# Lecture notes: a helical minibinder on a dienelactone hydrolase family protein

## The starting design

The target was a bacterial dienelactone hydrolase family protein, possibly shown here as a single domain.

Target sequence: MKKEIVIQYNDIGLRGHINFDDDSRCWIIFAHGSGSSRLSSRNNWVADRLNEMGFATILFDLLTEDEDLNYKNRFDISLLAERLLIATNWLMKSEYYRGQPLAYFGASTGAGAALTAAAHHSPFVPLFTVISRGGRPDLAGINDLKNVKVPVLLIVGDKDHQVIDLNQLAMNNLADAKLVLIPGATHLFEEPGTLDEVVKVIGEWLETKLPARSSDGLFI

The binder was a helical protein of 92 residues.

Starting binder sequence: MEEELKAAFTLIKKGKKLVKKFNKKHRLEITLAFNDLEEELEDRFDRADEGESPEEIVRKVFEEQKEAIKSMDETARNFFLNFYKKLLKQLQ

The two are predicted to dock like this:
């Protein structure tokens, strides 16, 4: 089931869309990269593949159109993480949420926002993992990285050498992280087969990390 | 419009290969700036308004990145300014 949404927060409306069904095993909340949006063709392609695997998704704009005109806001990780937490709370209060586990998916700068959000979410949020694609986990900062309580998947193209170095350094401050290099991939994973491999890695990771479900349908 | 985005990505890839000629600090700064540019160009080209030219899209992206470019180290800044000049010339 696909729906257009607006995440209302004070005077700000953040546009987004959701795709889910009654049997969705978790919700994956996307944090897009700098200069991108809820309309990212790459993020939507990944989301569609994850929907086919039985995972619900939400893609939304971290910034309003006016806020995005200020280039510095795109790198204000505290602001972006707050927006991700707002979207998390909106989803959990919505008619669409059935108590499923939650995951974050962060692209590029969105990974920094996702990791900071993971360090600061309320204890009632059932976050079970953070996934980073071509990410900037270094933007979260050492203190927040140390406070991430969930497994982290870092996916980087093997040709994206400087980003590999940043992800390796960030891993030193994460309690539970795995770095996966995608052969032949650059920053955007535009090379043939590379984004398919990203989806495969994410699917396998989610299968491994999803919390067990009780016989009465409750997540533990 | 898809051809022009591919041409821009080809030029970005060439620029990224040249970063090995710079010291570690400049290589990192230039690579991250190219990564951010790729993300934004793809988004802007995907949602371009009817009648927007590739040149107009690139000029808008450059204007939005102006403050970030100004804050770069002089070597990285000059490299990026020359890159934008080359990209805009290619789209004329």
């Amino acid at each position: 089931m696909k729906k257009e949404i607006v995440i209302q927060y004070n005077d700000i409306g953040l546009r987004g869309h959701i795709n889910f069904d009654d049997d969705s095993r978790c919700w994956i909340i996307f944090a897009h990269g700098s200069g991108s949006s809820r309309l990212s063709s790459r993020n939507n392609w990944v989301a569609d593949r994850l929907n086919e695997m039985g995972f619900a998704t939400i893609l939304f704009d971290l910034l309003t159109e006016d806020e995005d005109l200020n280039y510095k806001n795109r790198f204000d990780i505290s602001l972006l993480a707050e927006r991700l937490l707002i979207a998390t709370n909106w989803l959990m209060k919505s008619e669409y949420y059935r108590g499923q586990p939650l995951a974050y998916f962060g692209a590029s700068t969105g990974a920094g926002a996702a990791l900071t959000a993971a360090a600061h979410h309320s204890p009632f949020v059932p976050l079970f993992t953070v996934i980073s694609r071509g990410g900037r986990p270094d933007l979260a900062g050492i203190n927040d990285l140390k406070n991430v309580k969930v497994p982290v998947l870092l996916i980087v193209g093997d040709k994206d050498h400087q980003v590999i170095d940043l992800n390796q350094l960030a891993m030193n401050n994460l309690a539970d992280a795995k770095l996966v290099l995608i052969p032949g991939a650059t920053h955007l994973f535009e090379e043939p087969g590379t984004l398919d491999e990203v989806v495969k890695v994410i699917g396998e990771w989610l299968e491994t990390k999803l919390p067990a479900r009780s016989s009465d349908g409750l997540f533990i | 419009m898809e051809e022009e985005l591919k041409a821009a990505f080809t030029l970005i890839k060439k620029g990224k290969k040249l970063v090995k000629k710079f010291n570690k600090k400049h290589r990192l700064e230039i690579t991250l700036a190219f990564n951010d540019l790729e993300e934004e160009l793809e988004d802007r080209f995907d949602r371009a308004d009817e009648g927007e030219s590739p040149e107009e899209i690139v000029r808008k992206v450059f204007e939005e990145q102006k403050e970030a470019i100004k804050s770069m180290d002089e070597t990285a800044r000059n490299f990026f300014l020359n890159f934008y000049k080359k990209l805009l010339k290619q789209l004329q």

Helix 2 of the binder supplied most of the interface. Near its beginning, L28 and L32 lay against the target's L166, with T31 beside Q162. In the middle, N35 and E39 both hydrogen-bonded to the target's H187, E39 also paired with R133, and D36 touched F75. Farther along, E40 formed a salt bridge with R74, E42 formed one with R42, and D43 met the serines S36 and S37. Helix 1 contributed F9, against L188, and K13, paired with E190. Helix 3 placed Q65 and A68 on Y71.

Everything below, structures and binding effects alike, came out of computation; nothing was measured. Each mutant was compared with the reference, meaning the best design so far.

## 1. N35->D/E42->R

The entry for N35->D/E42->R listed its predicted effect on binding as strongly unfavorable, so the reference stood. In helix 2, N35 had hydrogen-bonded to the target's H187; D35 still touched that histidine but lost the bond. E42 had paired with the target's R42, whereas R42 of the binder faced it with like charge and turned to E190 instead. The pose also shifted. Repulsion between the two arginines probably contributed, though the substitutions were not separated.

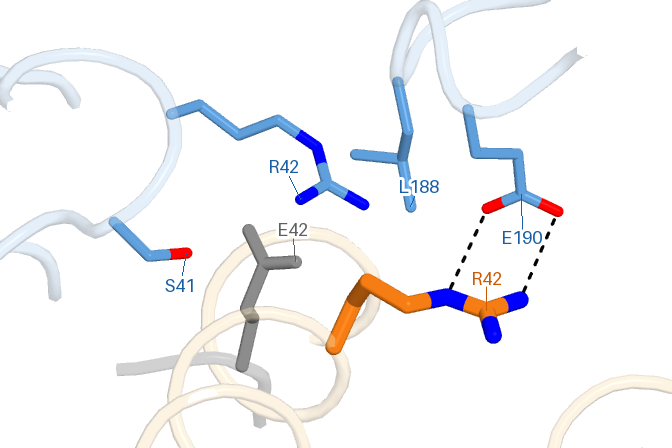
Close-up of E42->R near target residues S41, R42, L188 and E190, with the old side chain gray, the new one orange and the target's residues blue. These views use one predicted model apiece and draw its polar contacts as dashes; the text follows the consensus of the predictions, so the two can differ.

## 2. F9->H/L28->W

As a result of F9->H/L28->W, predicted affinity toward the target was lost by a large margin, and the reference was kept. F9 in helix 1 had rested on the target's L188, and L28 in helix 2 on L166. Neither H9 nor W28 held a steady contact, and K13 lost its salt bridge with E190. A likely reason is that two nonpolar contacts vanished together, but the pair does not show which mattered more.

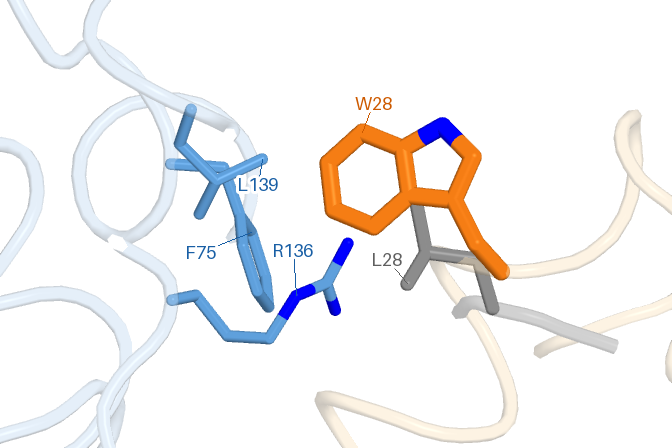
Close-up of L28->W near target residues F75, R136 and L139, with the old binder laid onto the new pose.

## 3. L28->I/R44->H

The sequence containing L28->I/R44->H was predicted to bind the target more loosely, and it was not carried forward. I28 moved from the target's L166 to Q162. R44, also in helix 2, had paired with D68 while sitting uncomfortably close to R74; H44 made no steady contact. Nearby, E39 lost its salt bridge with R133. The missing charge pairs may explain the loss, but it cannot be assigned to either substitution.

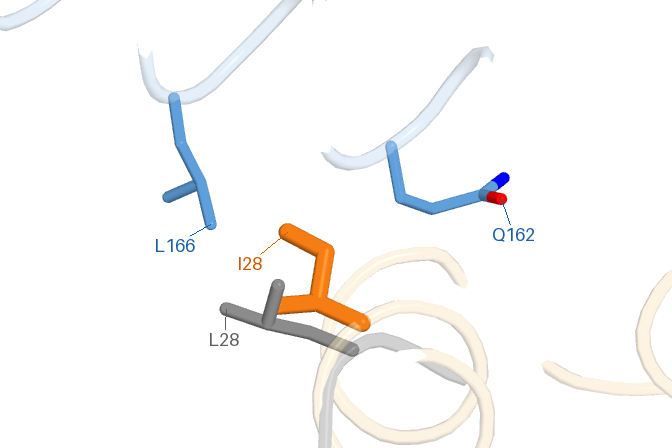
Close-up of L28->I near target residues Q162 and L166.

## 4. E39->Q/E42->D

E39->Q/E42->D, applied to this binder, was predicted to yield a binder equivalent to the reference, which stayed in place. Q39 gave up the salt bridge with the target's R133 and the hydrogen bond to H187, settling against G33 and S34. D42 kept the salt bridge with the target's R42 and added contact with L188. Aspartate carries the same charge as glutamate, which probably explains why that pairing survived. Whether one substitution offset the other remained open.

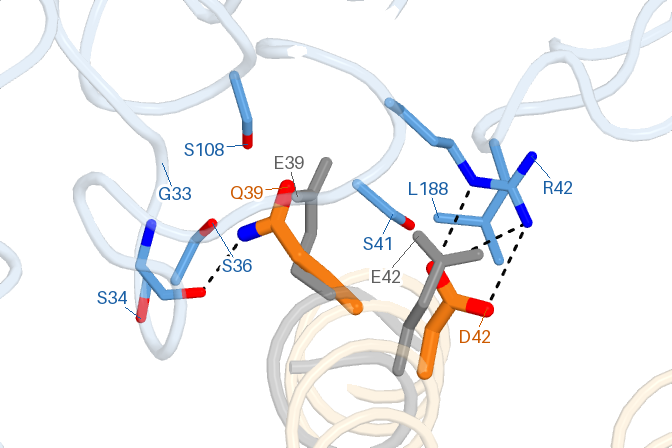
Close-up of E39->Q and E42->D near target residues G33, S34, S36, S41, R42, S108 and L188.

## 5. D36->L/K86->E

The D36->L/K86->E mutant was predicted to show much weaker binding than the reference, so neither substitution was retained. K86, in helix 4, touched nothing on the target before or after. L36, in helix 2, still lay on the target's F75, as D36 had, so the direct contact did not explain the result. The loss of aspartate's negative charge is one plausible cost. Next to it, E39 also let go of R133 and L188.

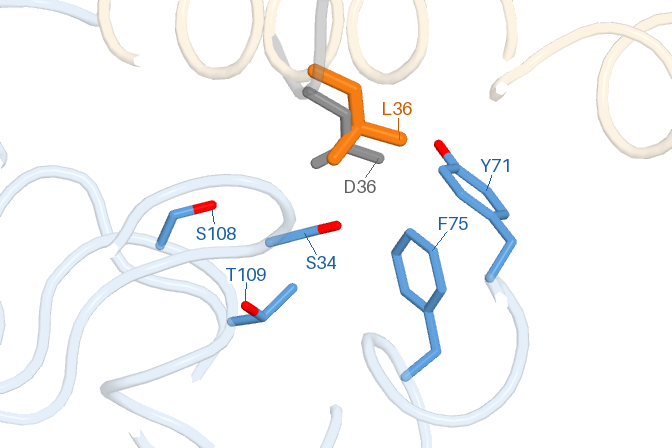
Close-up of D36->L near target residues S34, Y71, F75, S108 and T109.

## 6. E38->D/R44->T

The entry for E38->D/R44->T listed its predicted effect on binding as strongly unfavorable, and the reference was unchanged. Both sites were in helix 2. E38 had touched the target's L188 while lying near the like-charged E190, and R44 had paired with D68. The model of this mutant was too uncertain to say what D38 or T44 touched. Threonine cannot replace arginine's charge, which may have counted, but the contacts offered no firm explanation.

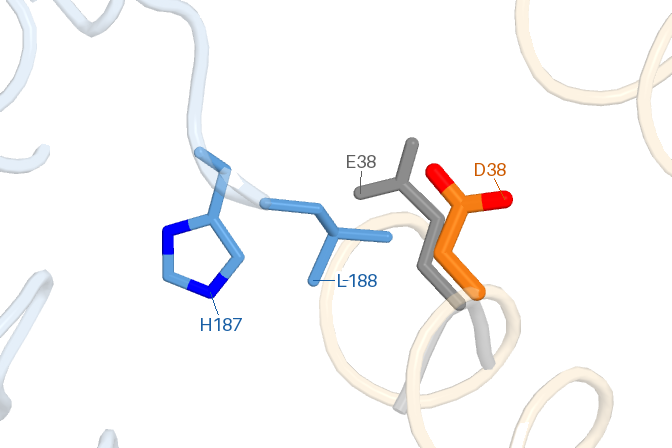
Close-up of E38->D near target residues H187 and L188.

## 7. D36->A/D43->N

As a result of D36->A/D43->N, predicted affinity toward the target was lost, again heavily, and the reference was kept. A36 lost the contact with the target's F75 and only grazed Y71. D43 had hydrogen-bonded to S37; N43 bonded to the backbone of S34 instead, while still touching S36. Both substitutions removed a negative charge from helix 2, a likely shared cost, but their separate shares were unknown.

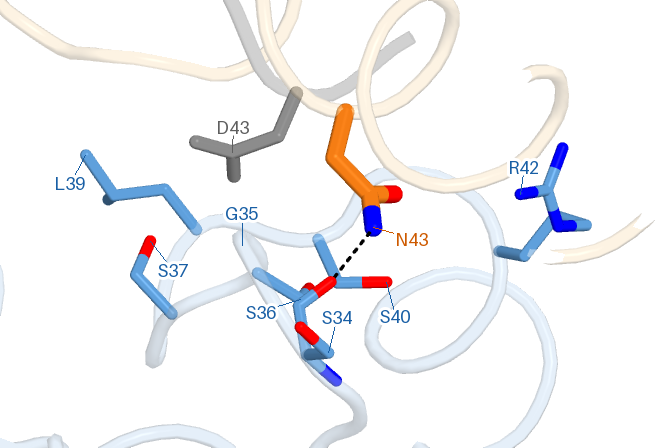
Close-up of D43->N near target residues S34, G35, S36, S37, L39, S40 and R42.

## 8. N35->H/D43->Y

The sequence containing N35->H/D43->Y was predicted to bind the target far more loosely, leaving the reference as it was. N35 had held the target's H187 by a hydrogen bond, and D43 had served S36 and S37. No trustworthy placement emerged for H35 or Y43, so their new contacts could not be read. Tyrosine is much larger than aspartate and uncharged, a probable mismatch for a site lined with small serines.

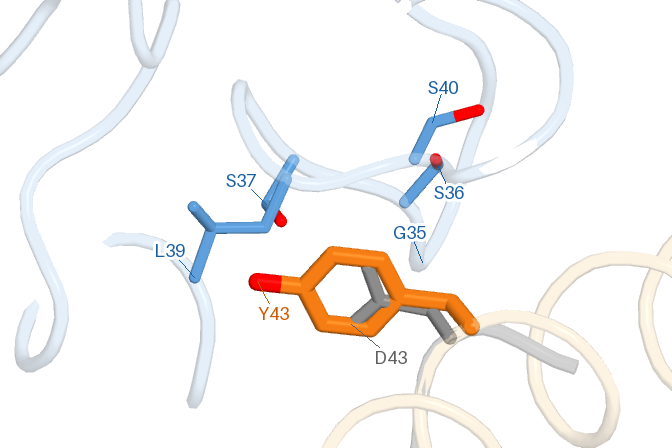
Close-up of D43->Y near target residues G35, S36, S37, L39 and S40, with the mutant laid onto the earlier design's pose.

## 9. K17->E/E42->D

K17->E/E42->D, applied to this binder, was predicted to yield a tighter binder of the target, and it became the new reference. Position 17, in helix 1, made no steady contact with either side chain. D42 kept its predecessor's salt bridge and packing with the target's R42 and also reached L188. D43 gained a hydrogen bond to the backbone of S40. The added contacts may have helped, but a contribution from E17 could not be excluded.

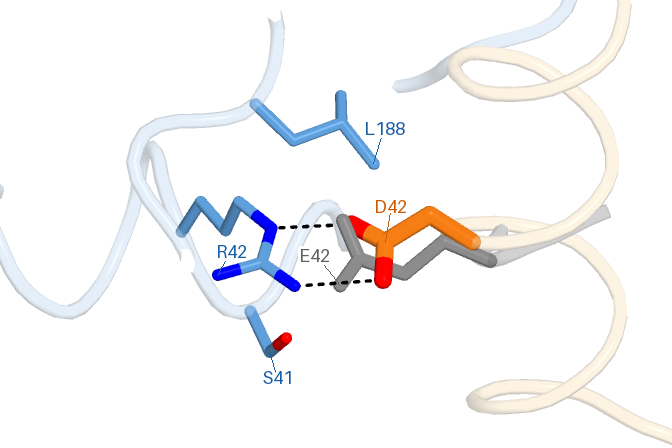
Close-up of E42->D near target residues S41, R42 and L188.

## 10. F9->L/K13->H

The F9->L/K13->H mutant was predicted to show stronger binding than the reference, and it took over that role. In the design it replaced, F9 only grazed the target's L188; L9 packed on both L188 and E190. H13 exchanged K13's salt bridge with E190 for a hydrogen bond and added contact with T186. Leucine's nonpolar side chain plausibly suited L188, though the two helix 1 substitutions came together. The gain came despite T31 losing a hydrogen bond to Q162.

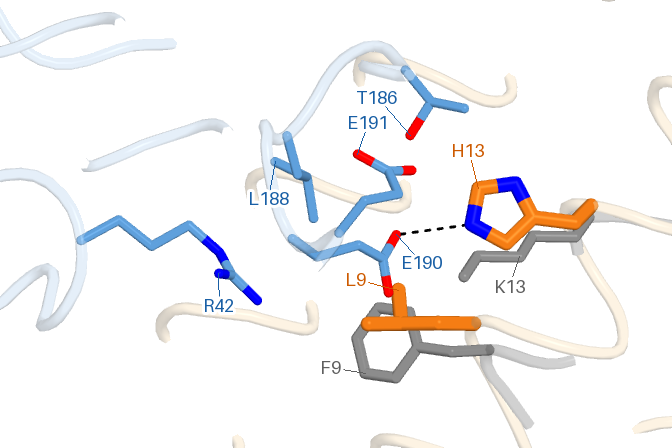
Close-up of F9->L and K13->H near target residues R42, T186, L188, E190 and E191.

## 11. N35->Q/D43->Q

The entry for N35->Q/D43->Q listed its predicted effect on binding as strongly unfavorable, and the reference held. Q35 still touched the target's H187 but hydrogen-bonded to R136 instead. Q43 kept bonds to S37 yet lost those to S36 and to the backbone of S40. The lost hydrogen bonds probably mattered, but neither glutamine could be blamed alone.

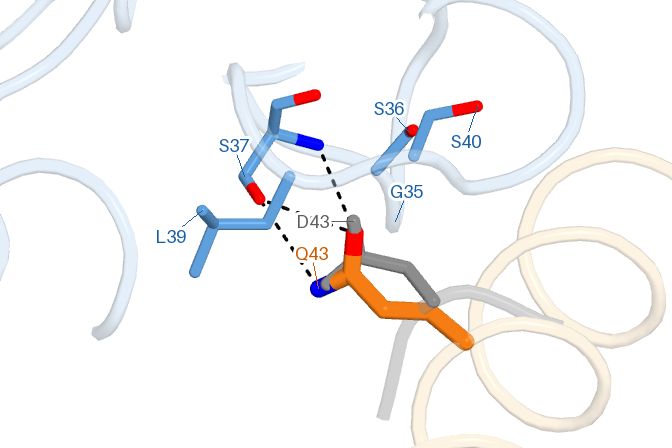
Close-up of D43->Q near target residues G35, S36, S37, L39 and S40.

## 12. V19->L/L28->A

As a result of V19->L/L28->A, predicted affinity toward the target was neither gained nor lost, and the reference was retained. Position 19, in helix 1, had no steady contact in either form. A28 left the target's L166 and touched Q162. The leucine contact at 28 was apparently not essential, unless V19->L hid a small cost.

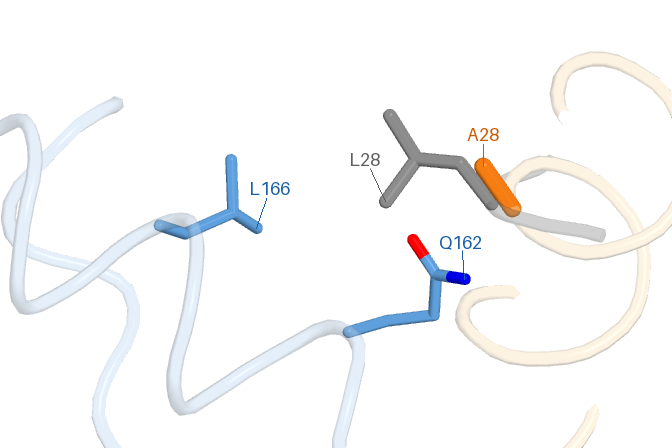
Close-up of L28->A near target residues Q162 and L166.

## 13. N35->Q/E40->M

The sequence containing N35->Q/E40->M was predicted to bind the target more loosely, so the reference stood. Q35 touched H187 without the former hydrogen bond. E40 had paired with the target's R74; M40 rested on Y71. Uncharged methionine cannot form that salt bridge, a probable part of the loss, alongside whatever Q35 cost.

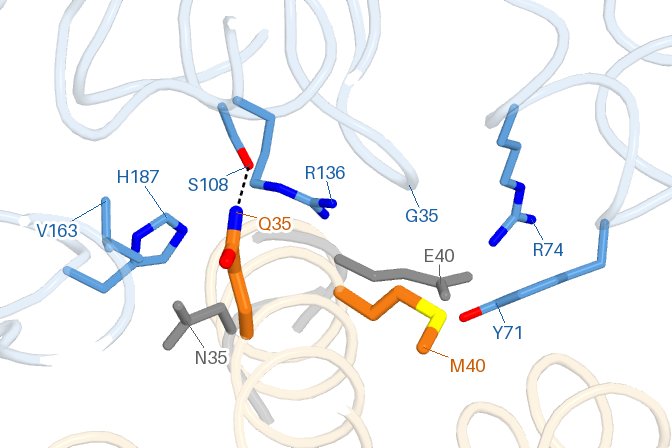
Close-up of N35->Q and E40->M near target residues G35, Y71, R74, S108, R136, V163 and H187.

## 14. L32->W/D36->K

L32->W/D36->K, applied to this binder, was predicted to yield a far looser binder of the target, and it was dropped. L32 had lain between the target's R136 and L166, and D36 on F75. The modelled placement of both new side chains was unreliable. Lysine reversed the charge at 36, which may have hurt, while tryptophan's bulk could also have contributed.

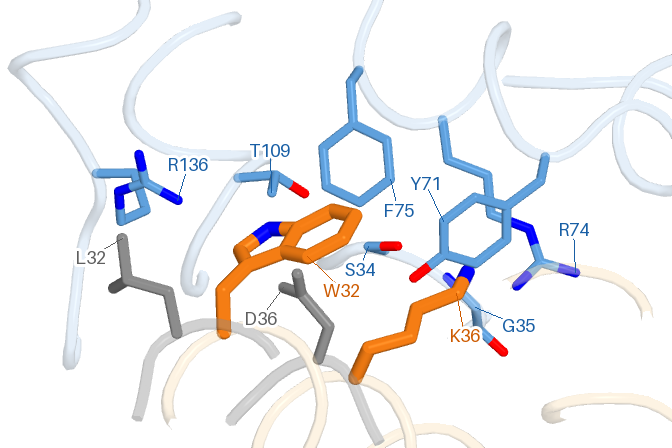
Close-up of L32->W and D36->K near target residues S34, G35, Y71, R74, F75, T109 and R136, with the mutant laid onto the earlier design's pose.

## 15. T31->V/N35->Q

The T31->V/N35->Q mutant was predicted to show weaker binding than the reference, which remained in place. V31 kept the contact with the target's Q162. Q35 still touched H187, but its hydrogen bond went to D160. The lost bond to H187 was the likelier cause, although L28 also came away from L166.

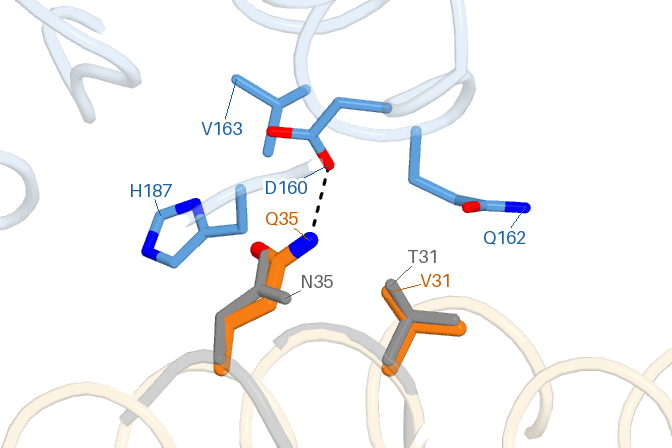
Close-up of T31->V and N35->Q near target residues D160, Q162, V163 and H187.

## 16. L28->A/A68->M

The entry for L28->A/A68->M listed its predicted effect on binding as null, and the reference was kept. A28 lost the target's L166 and merely brushed Q162. In helix 3, M68 stayed on Y71, as A68 had. The larger side chain at 68 brought no visible advantage, though it might have masked a small loss at 28.

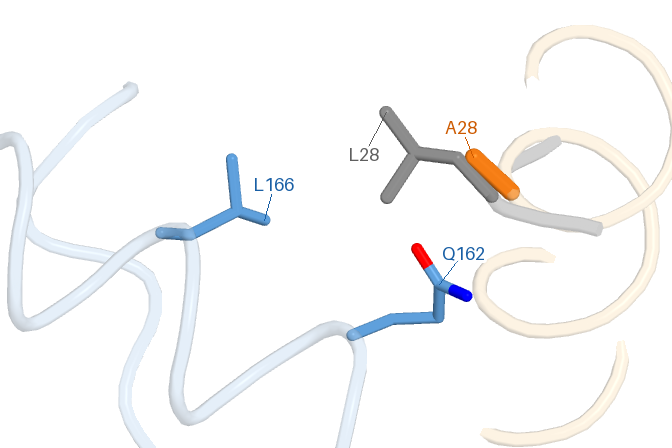
Close-up of L28->A near target residues Q162 and L166.

## 17. D36->T/D43->Q

As a result of D36->T/D43->Q, predicted affinity toward the target was lost, and the reference did not change. T36 only skimmed Y71 and F75. Q43 kept a hydrogen bond to S36 but lost those to S37 and S40. Both substitutions again removed negative charge, a plausible common reason, and E39 lost its salt bridge with R133 as well.

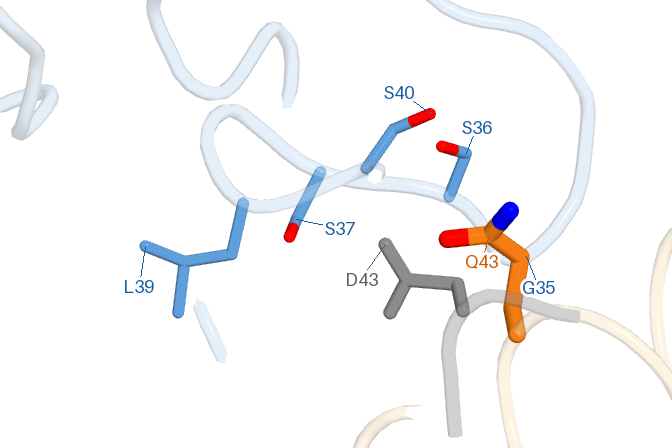
Close-up of D43->Q near target residues G35, S36, S37, L39 and S40.

## The best design

The best prediction belonged to the mutant from section 10, which combined K17->E/E42->D with F9->L/K13->H.

Final binder sequence: MEEELKAALTLIHKGKELVKKFNKKHRLEITLAFNDLEEELDDRFDRADEGESPEEIVRKVFEEQKEAIKSMDETARNFFLNFYKKLLKQLQ

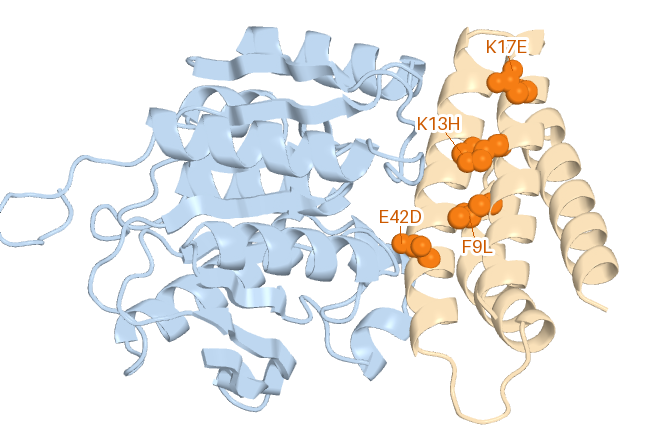
The whole final complex, with the target pale blue, the binder pale orange and the side chains that differ from the start shown as orange spheres.

## What this target wants from a binder

The predictions favored a polar, largely acidic helix 2. At 35, asparagine bonded to the target's H187 is the choice to keep: every mutant with aspartate, histidine or glutamine there fared worse, though always with a partner substitution. Aspartate is likewise favored at 36 and 43, near F75 and the S36–S40 serines; no uncharged replacement, nor lysine at 36, accompanied a gain.

At 42, the advice is an acid facing the target's R42, with aspartate looking at least as suitable as glutamate; arginine is best avoided. Glutamate at 40 suits R74. The evidence at 39 is less clear, since glutamine was tolerated alongside E42->D.

Helix 1 favored leucine at 9, against L188, and histidine at 13, near T186 and E190, as a pair. Position 28 is more forgiving: alanine passed twice without a clear change. Tryptophan at 28 or 32 appeared only in mutants predicted to be much weaker, so bulk there is a risk, not a proven fault.